# Fitting a minibinder to a strand edge of the proteinase inhibitor SMPI

An exposed β-strand edge poses two chemical problems at once. Its backbone needs hydrogen-bond partners in the right register, while the side chains around it, here hydrophobic groups bordered by carboxylates, need covering without stranding a charge. The target is the Streptomyces proteinase inhibitor SMPI, of family I36, and the binder is a 72-residue miniprotein. Every structure and outcome here is computed, with no laboratory measurement behind it.

Target sequence: MSIFRKVMTRVVAVTASAAAVTAALPAPASADVIAVFRAGDGTLTTCSDATLCVYEHTSFQGEMFGIVGNGDIPKFYAPSQNENLNDKASSVVSNSSLSYCFFDGTNYTGAKFLVGFNKLYPNLNSAGFGDKLSSWKVGAC

Starting binder: MKRLIVDGIEIELEEKDGEYVFYTSNNGKEYEVHIYAKGASDEQIKRAIRLGRRIVKKETSDDPIIKLYILN

Predicted structure:
Amino acid sequence: MSIFRKVMTRVVAVTASAAAVTAALPAPASADVIAVFRAGDGTLTTCSDATLCVYEHTSFQGEMFGIVGNGDIPKFYAPSQNENLNDKASSVVSNSSLSYCFFDGTNYTGAKFLVGFNKLYPNLNSAGFGDKLSSWKVGAC
Amino acid sequence: MKRLIVDGIEIELEEKDGEYVFYTSNNGKEYEVHIYAKGASDEQIKRAIRLGRRIVKKETSDDPIIKLYILN
Repeated sequence: MSIFRKVMTRVVAVTASAAAVTAALPAPASADVIAVFRAGDGTLTTCSDATLCVYEHTSFQGEMFGIVGNGDIPKFYAPSQNENLNDKASSVVSNSSLSYCFFDGTNYTGAKFLVGFNKLYPNLNSAGFGDKLSSWKVGAC
Repeated sequence: MKRLIVDGIEIELEEKDGEYVFYTSNNGKEYEVHIYAKGASDEQIKRAIRLGRRIVKKETSDDPIIKLYILN
């Protein structure tokens, strides 16, 4: 059992998955997402540990913002302005088994672009969505 | 200074203003892993530590700094 939970389970019966609990705050669901800031090198290796990555330039180059886990991003942020990819993303790597809806405006507003599961988009300009991404949600548009 | 046990190993974290830093190496090269973790639990920080070590093992670039943000 991939359980790094220290919770004492008498019968060791904790099964994964448990999104369960209706826990009063699933805020933990968003707490399962880690954002990664790296520099792209034109290869897919910079996204190999991540679920979804966006890159400043086409062909997976420039600054990279990635997430580990699936989750919504209502607004981009970064340690520095140069690392903030709001309105800058030009290529995408999805290793996710879920689709994502990319939005031109923050808080899930504006024009939309569907990112298919497990897909590569080396040039968002080909879809008319280059330099537009400002938020995303898990799921179809 | 914060200390956490991750996979049986004690990891020592420098702490400042909700940011944690630890050092890990691969092939003789040392990397700084910065974890931005304001409001994060110890379990979330441990997940970020595991991720940082996994990234370093793959030798992705000459940039010695890896930045991880725990989203709350």

The binder's fifth strand runs along this edge, with Lys67, Tyr69 and Leu71 making backbone hydrogen bonds to target Phe37, Ala35 and Val33, respectively. Its helix lays Leu51 on target Ile34 and Val68, and surrounds target Asp49 with Arg54, Ile55 and Lys58.

Each mutant is built on the best design so far, which I call the template. Residues belong to the binder unless assigned to the target.

## 1. Leu71Phe

Set against the template, Leu71Phe is indistinguishable in predicted binding. Just past the fifth strand, phenylalanine keeps leucine's contacts and reaches on to target Phe65, Ile73 and Tyr77. However, the pose shifts, parting Lys67 from target Pro79 and Leu68 from target Ile34, which may cancel the benefit. Leucine stays.

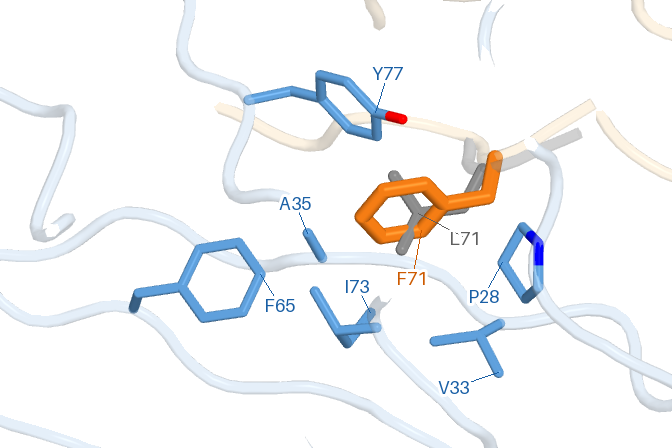
Leu71Phe near target Val33, Phe65, Ile73 and Tyr77, with the old binder laid onto the new pose, the old side chain gray, the new one orange and target residues blue. The close-ups each come from a single predicted structure, whose polar contacts are dashed; the text follows the consensus of the predictions, so the two can differ.

## 2. Gln44Leu/Arg50Phe

With Gln44Leu/Arg50Phe in place, the binder is predicted to bind more loosely. Both swaps are in the helix. Leu44 rests on target Asp32 but cannot make glutamine's hydrogen bond to the backbone of target Ala31, while position 50 has no steady contact either way. Arg47 also leaves target Asp32, and Lys67 leaves target Pro79. The lost hydrogen bond is a plausible, unproven cause, and neither swap is kept.

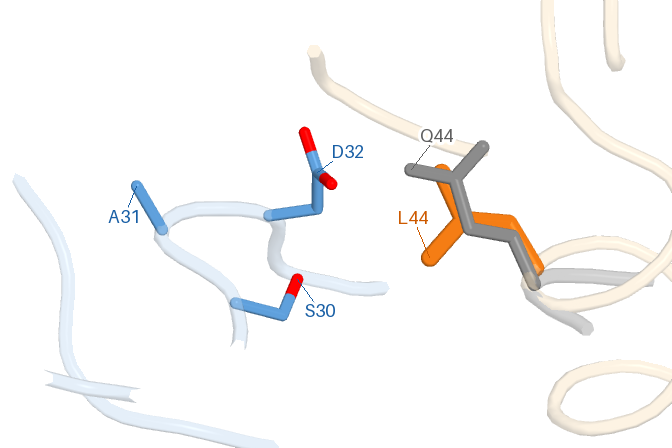
Gln44Leu beside target Ser30, Ala31 and Asp32.

## 3. Thr24Ala/Gly39Asn

For Thr24Ala/Gly39Asn, the computed verdict is an equivalent binder. Neither position, one in the third strand and one in a loop, touches the target steadily before or after. The pose shifts and Gln44 gains a hydrogen bond to target Asp32, to no evident advantage. The template stands.

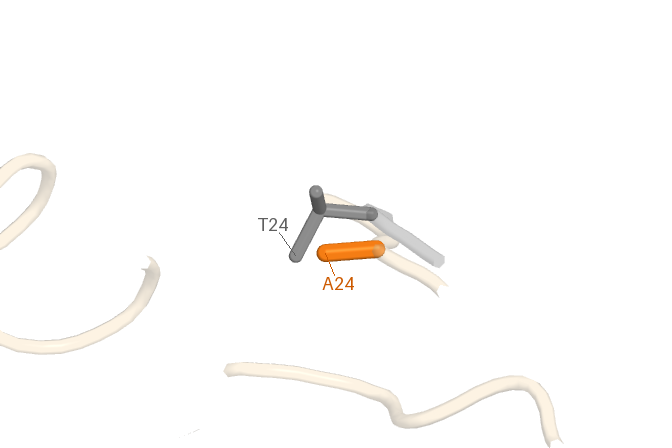
Thr24Ala, with no target residue close enough to draw.

## 4. Ile70Val

As I read the prediction, Ile70Val is a non-event for binding. Although it sits in the pairing strand, this residue only grazes target Val33 in either form. Valine is also β-branched and suits a strand, so losing a methyl group probably matters little. Isoleucine stays.

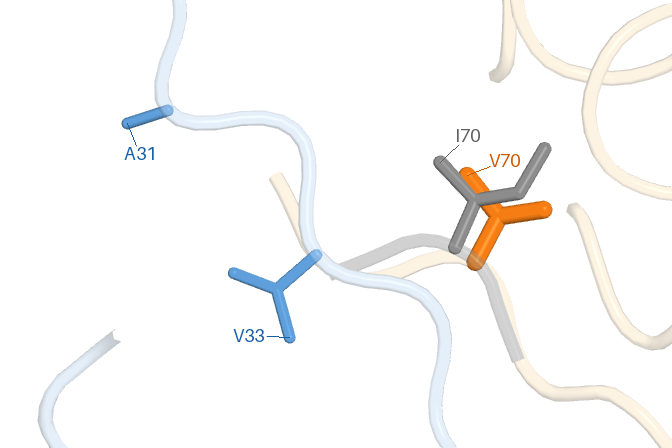
Ile70Val near target Ala31 and Val33.

## 5. Gln44Asn/Ile55Lys

The Gln44Asn/Ile55Lys mutant loses a great deal of predicted affinity and is dropped. It has no reliable pose from which to read contacts. Asparagine shortens the reach of the amide that bonded to target Ala31, and lysine replaces hydrophobic packing on target Asp49 with another positive charge beside Arg54 and Lys58. Either could be responsible.

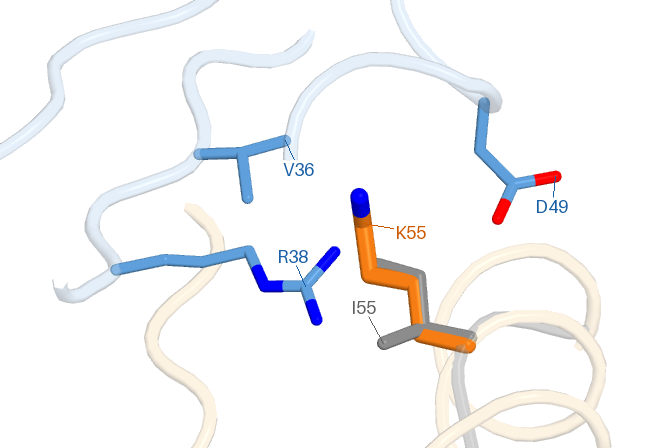
Ile55Lys laid onto the earlier pose, near target Val36, Arg38 and Asp49.

## 6. Glu59Ala/Asp63Ser

Compared with the template, Glu59Ala/Asp63Ser shows superior predicted binding. Neither loop carboxylate had a steady contact; now Ala59 brushes target Arg38 and Ser63 brushes target Ala39. The pose shifts, and Gln44 both hydrogen-bonds to and packs against target Asp32. Shedding negative charge may ease the approach to an acidic surface, though these faint contacts do not establish that. This pair becomes the template.

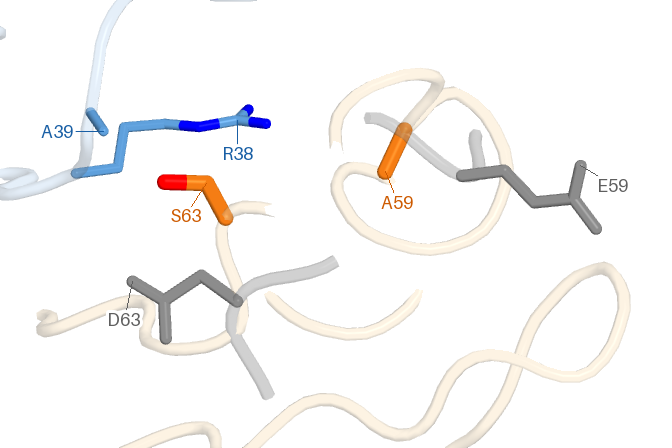
Glu59Ala/Asp63Ser beside target Arg38 and Ala39.

## 7. Ile55Val

Once Ile55Val is introduced, the binder is expected to bind far more loosely. Isoleucine packs from the helix onto target Asp49, whereas valine hardly reaches that residue or target Arg38. A single methyl group separates them, so I infer a snug fit, perhaps one that shelters the neighbouring salt bridges from water. Isoleucine is retained.

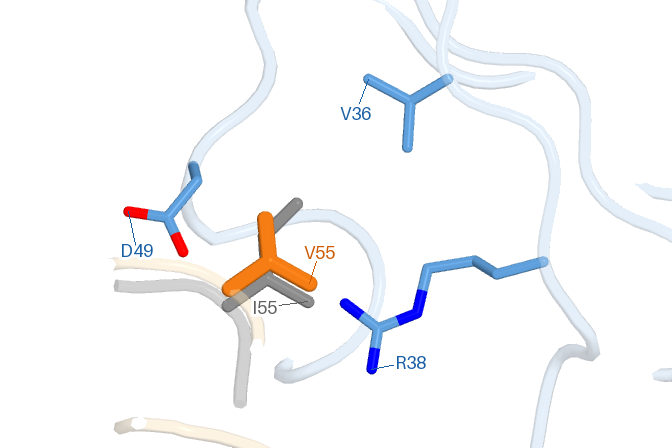
Ile55Val among target Val36, Arg38 and Asp49.

## 8. Ser61Thr/Ser63Asp

The computed verdict on Ser61Thr/Ser63Asp is a severely impaired binder. In the loop, Thr61 makes glancing contact with target Arg38 where serine had no steady partner, and Asp63 loses the light touch on target Ala39. Thr60 gains a hydrogen bond to target Arg38, so the contacts hardly explain the drop. Restoring a carboxylate is suspect given mutant 6, but threonine could also disturb the loop. Both serines stay.

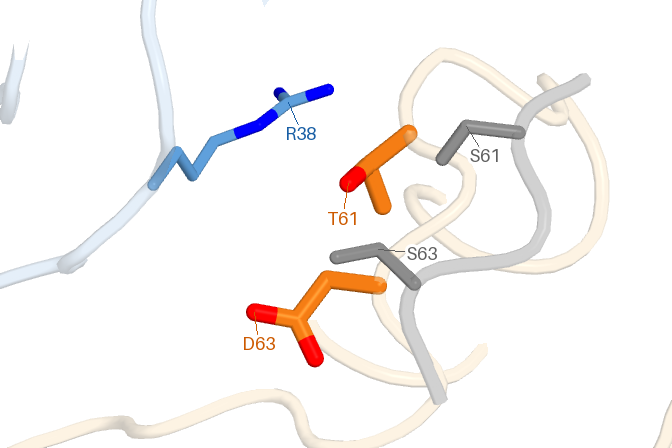
Ser61Thr/Ser63Asp near target Arg38, with the old binder laid onto the new pose.

## 9. Arg54Lys/Leu71Phe

To my eye, Arg54Lys/Leu71Phe is a predicted loss for binding. Lys54 keeps the charge but forfeits arginine's salt bridge to target Asp49. Phe71 adds packing on target Phe65 and Ile73, while Tyr69 leaves target Pro79. Since Leu71Phe alone was neutral on the earlier template, I suspect position 54, where the longer, forked guanidinium may meet the carboxylate better. The template is unchanged.

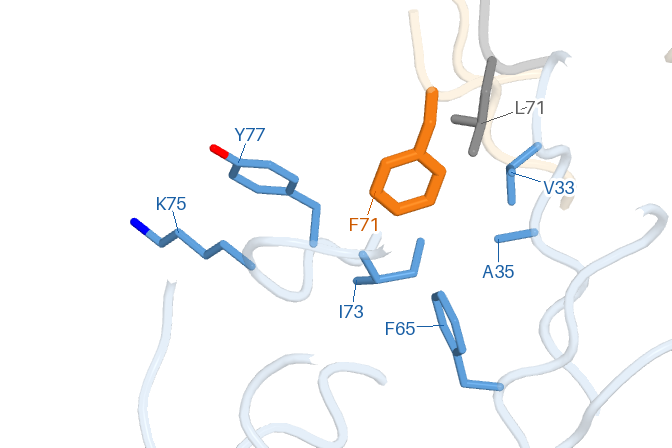
Leu71Phe near target Val33, Ala35, Phe65 and Ile73.

## 10. Tyr69Leu

The Tyr69Leu mutant gains predicted affinity. In the middle of the pairing strand, leucine keeps the backbone bond to target Ala35 and the packing on target Phe37 and Tyr77, but gives up target Pro79. It may fit against those rings more comfortably, with no hydroxyl to accommodate, although the contacts alone do not explain the gain. Leu69 joins the template.

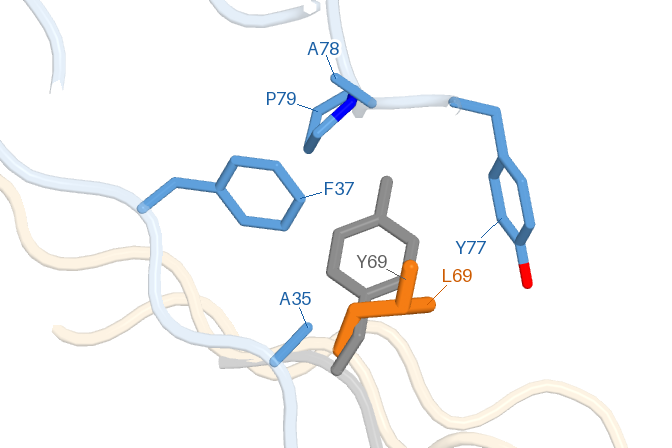
Tyr69Leu against target Ala35, Phe37, Tyr77 and Pro79.

## 11. Tyr36Ile/Leu69Trp

Alongside the template, Tyr36Ile/Leu69Trp is indistinguishable in modelled binding. Ile36, in the fourth strand, packs on target Pro79 as tyrosine did. Trp69 keeps leucine's contacts and adds target Ala78 and Pro79. There seems to be room for a large ring, at least beside a smaller residue 36, so size alone is unlikely to explain mutant 10. Neither swap is carried forward.

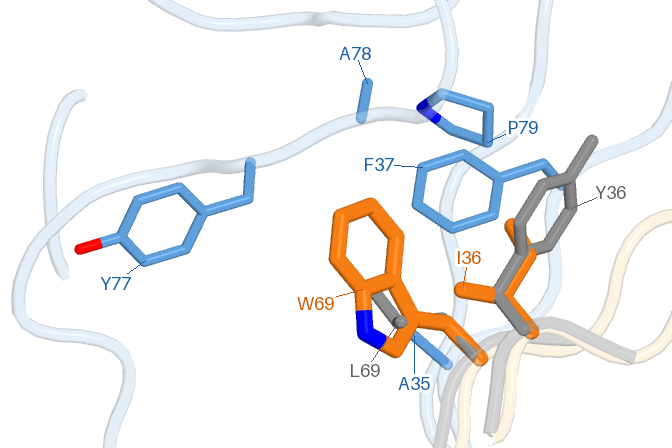
Tyr36Ile/Leu69Trp around target Phe37, Tyr77, Ala78 and Pro79.

## 12. Lys58Leu/Ile70Ala

With Lys58Leu/Ile70Ala, the binder is predicted to hold far more loosely, and no trustworthy pose emerges. Leucine cannot replace the salt bridge from Lys58 to target Asp49. Position 70 only grazed target Val33, but alanine could weaken the strand itself. The two effects cannot be separated, and the mutant is discarded.

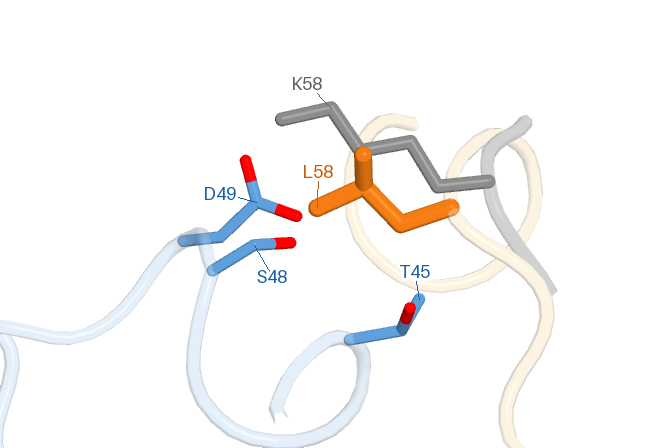
Lys58Leu laid onto the earlier pose, near target Thr45, Ser48 and Asp49.

## 13. Gln44His/Ala48Tyr

For Gln44His/Ala48Tyr, the modelled verdict is an impaired binder. His44 loses glutamine's hydrogen bond and packing with target Asp32. A helical turn away, Tyr48 packs on target Ile34, which alanine scarcely reached. The pose shifts, bringing Thr60 and Ser61 onto target Asp41. The missing hydrogen bond or the tyrosine's bulk may outweigh these new contacts, and the template stands.

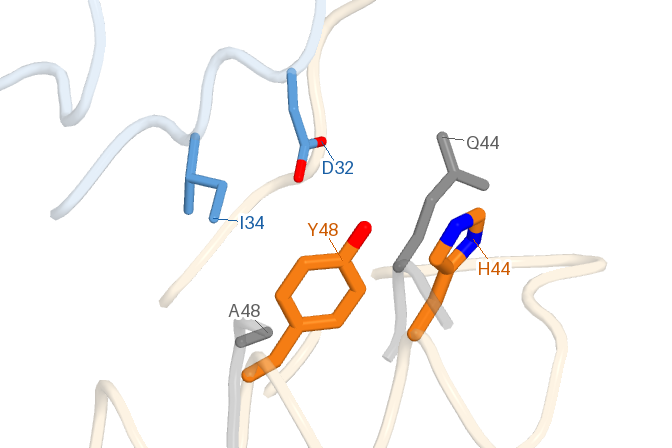
Gln44His/Ala48Tyr beside target Asp32 and Ile34.

## 14. Ile55Lys/Ser61Ala

I read Ile55Lys/Ser61Ala as a large predicted loss for binding. No dependable pose remains, and the mutant is dropped. Ser61 only brushed target Asp41, whereas Ile55 packed on target Asp49. With mutants 5 and 7 in mind, I suspect that this spot needs isoleucine's shape, and that an opposite charge is no substitute.

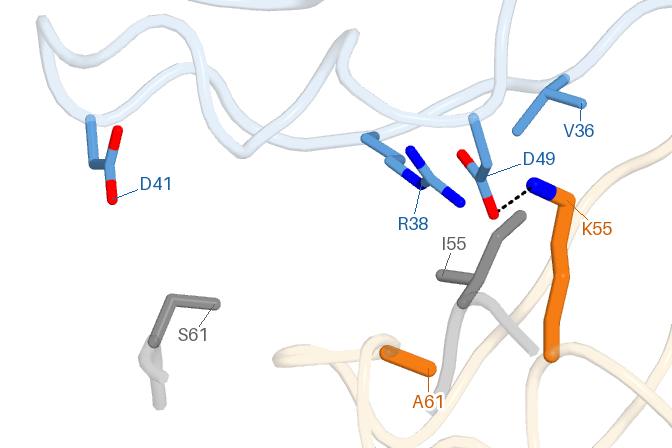
Ile55Lys/Ser61Ala near target Val36, Arg38, Asp41 and Asp49.

## 15. Leu68Phe

The Leu68Phe mutant loses predicted affinity. Phenylalanine packs from the pairing strand on target Ile34 and Val36, just as leucine does, but the pose shifts. Arg47 gains packing on target Ile34 while losing the salt bridge it had formed with target Asp32, and Leu69 comes off target Phe37. The ring is probably too bulky here, so leucine stays.

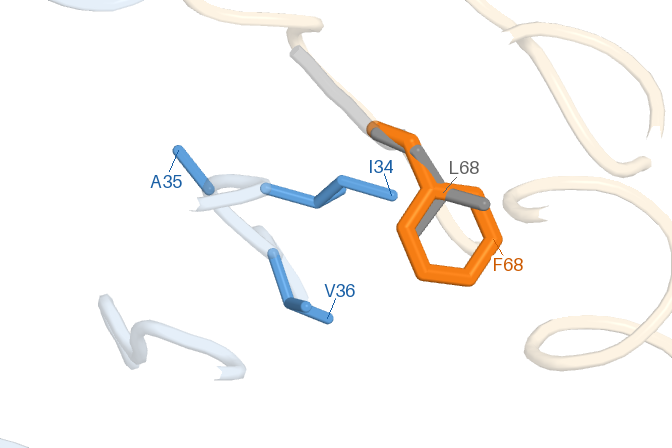
Leu68Phe over target Ile34, Ala35 and Val36.

## 16. Leu68Glu/Leu69Val

Set against the template, Leu68Glu/Leu69Val is far inferior in predicted binding, and its pose is uncertain. Glutamate would bring a charge against hydrophobic target Ile34 and Val36, while valine might fall short of target Phe37 and Tyr77. Burying the carboxylate seems the likelier problem, but neither swap is tested alone. Both leucines remain.

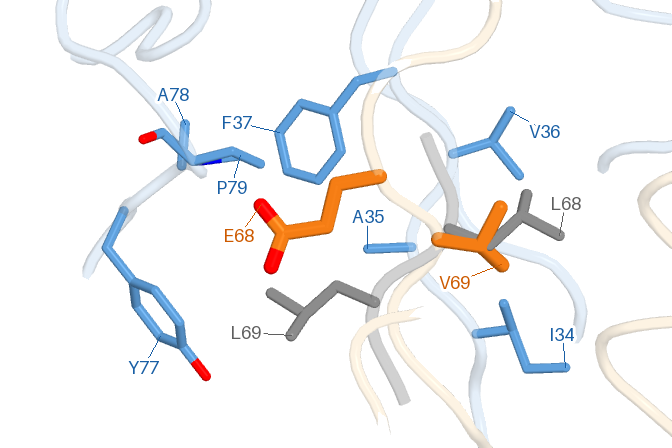
Leu68Glu/Leu69Val laid onto the earlier pose, near target Ile34, Val36, Phe37 and Tyr77.

## 17. Tyr36Met

With Tyr36Met in place, the binder is expected to bind as before. The flexible methionine keeps the packing on target Pro79 and adds target Phe37. Together with mutant 11, this suggests a position that accepts varied hydrophobic shapes. Tyrosine stays.

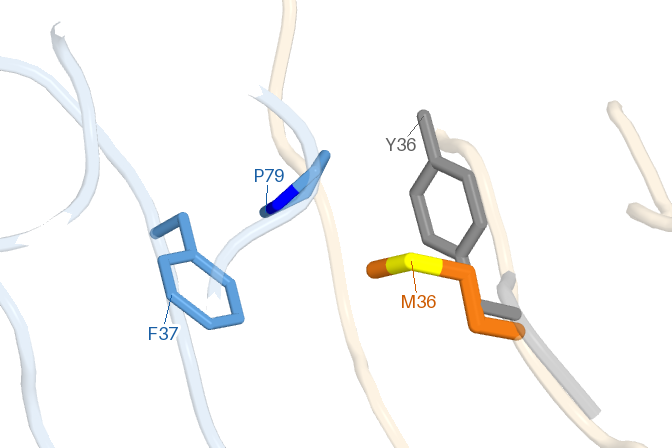
Tyr36Met beside target Phe37 and Pro79.

## 18. Ala48Val/Leu71Trp

The computed verdict on Ala48Val/Leu71Trp is an improved binder. Val48 turns a marginal touch on target Ile34 into real packing. Trp71 keeps leucine's contacts and spreads across target Phe65, Ile73, Phe76 and Tyr77, a hydrophobic patch that should suit an indole. Leu69 gains packing on target Ala35 and Pro79, and Asn72 makes a backbone hydrogen bond to target Tyr77, although Leu68 leaves target Ile34. Either swap or both may supply the gain, and both are kept.

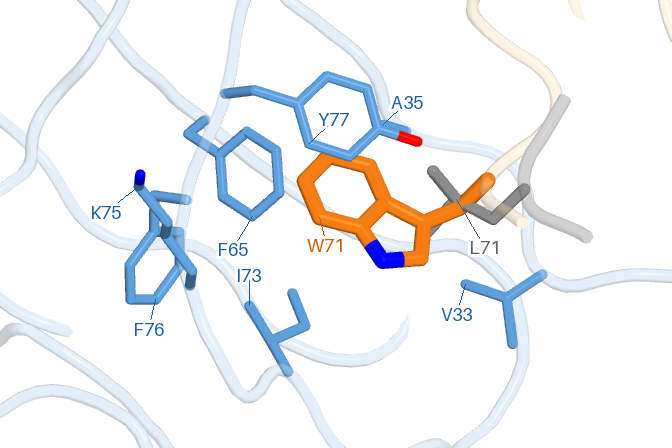
Leu71Trp among target Val33, Phe65, Ile73, Phe76 and Tyr77.

## What the predictions favor

The best design overall is mutant 18, which carries Ala48Val, Glu59Ala, Asp63Ser, Tyr69Leu and Leu71Trp. Its interface is confidently modelled, and its predicted binding is far better than that of the start.

Final binder: MKRLIVDGIEIELEEKDGEYVFYTSNNGKEYEVHIYAKGASDEQIKRVIRLGRRIVKKATSDSPIIKLLIWN

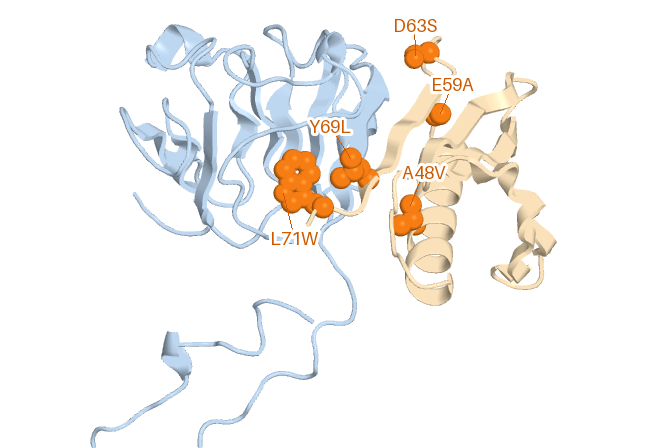
The final complex, with the target pale blue, the binder pale orange and side chains that differ from the start shown as orange spheres.

The predictions favor a strand that pairs with target Val33, Ala35 and Phe37 through positions 71, 69 and 67, with Lys67 also forming a salt bridge to target Glu83. Along it, they prefer leucine to phenylalanine at 68, and leucine to tyrosine at 69. Tryptophan at 71 covers the target's aromatic patch and is favored together with valine at 48, which joins Leu51 on target Ile34.

On the helix, the models favor Ile55 packed against target Asp49, with Arg54 and Lys58 supplying the salt bridges. Gln44 is worth keeping as a hydrogen-bond partner for target Asp32, though it was never swapped alone. Small, uncharged residues are favored as a pair at 59 and 63, while position 36 tolerates several hydrophobic side chains.

The predictions argue against shortening or charging residue 55, putting a ring or carboxylate at 68, and giving up the salt bridges to target Asp49. They also discourage adding bulk merely to touch more of the target, since extra contacts often leave predicted binding unchanged or worse.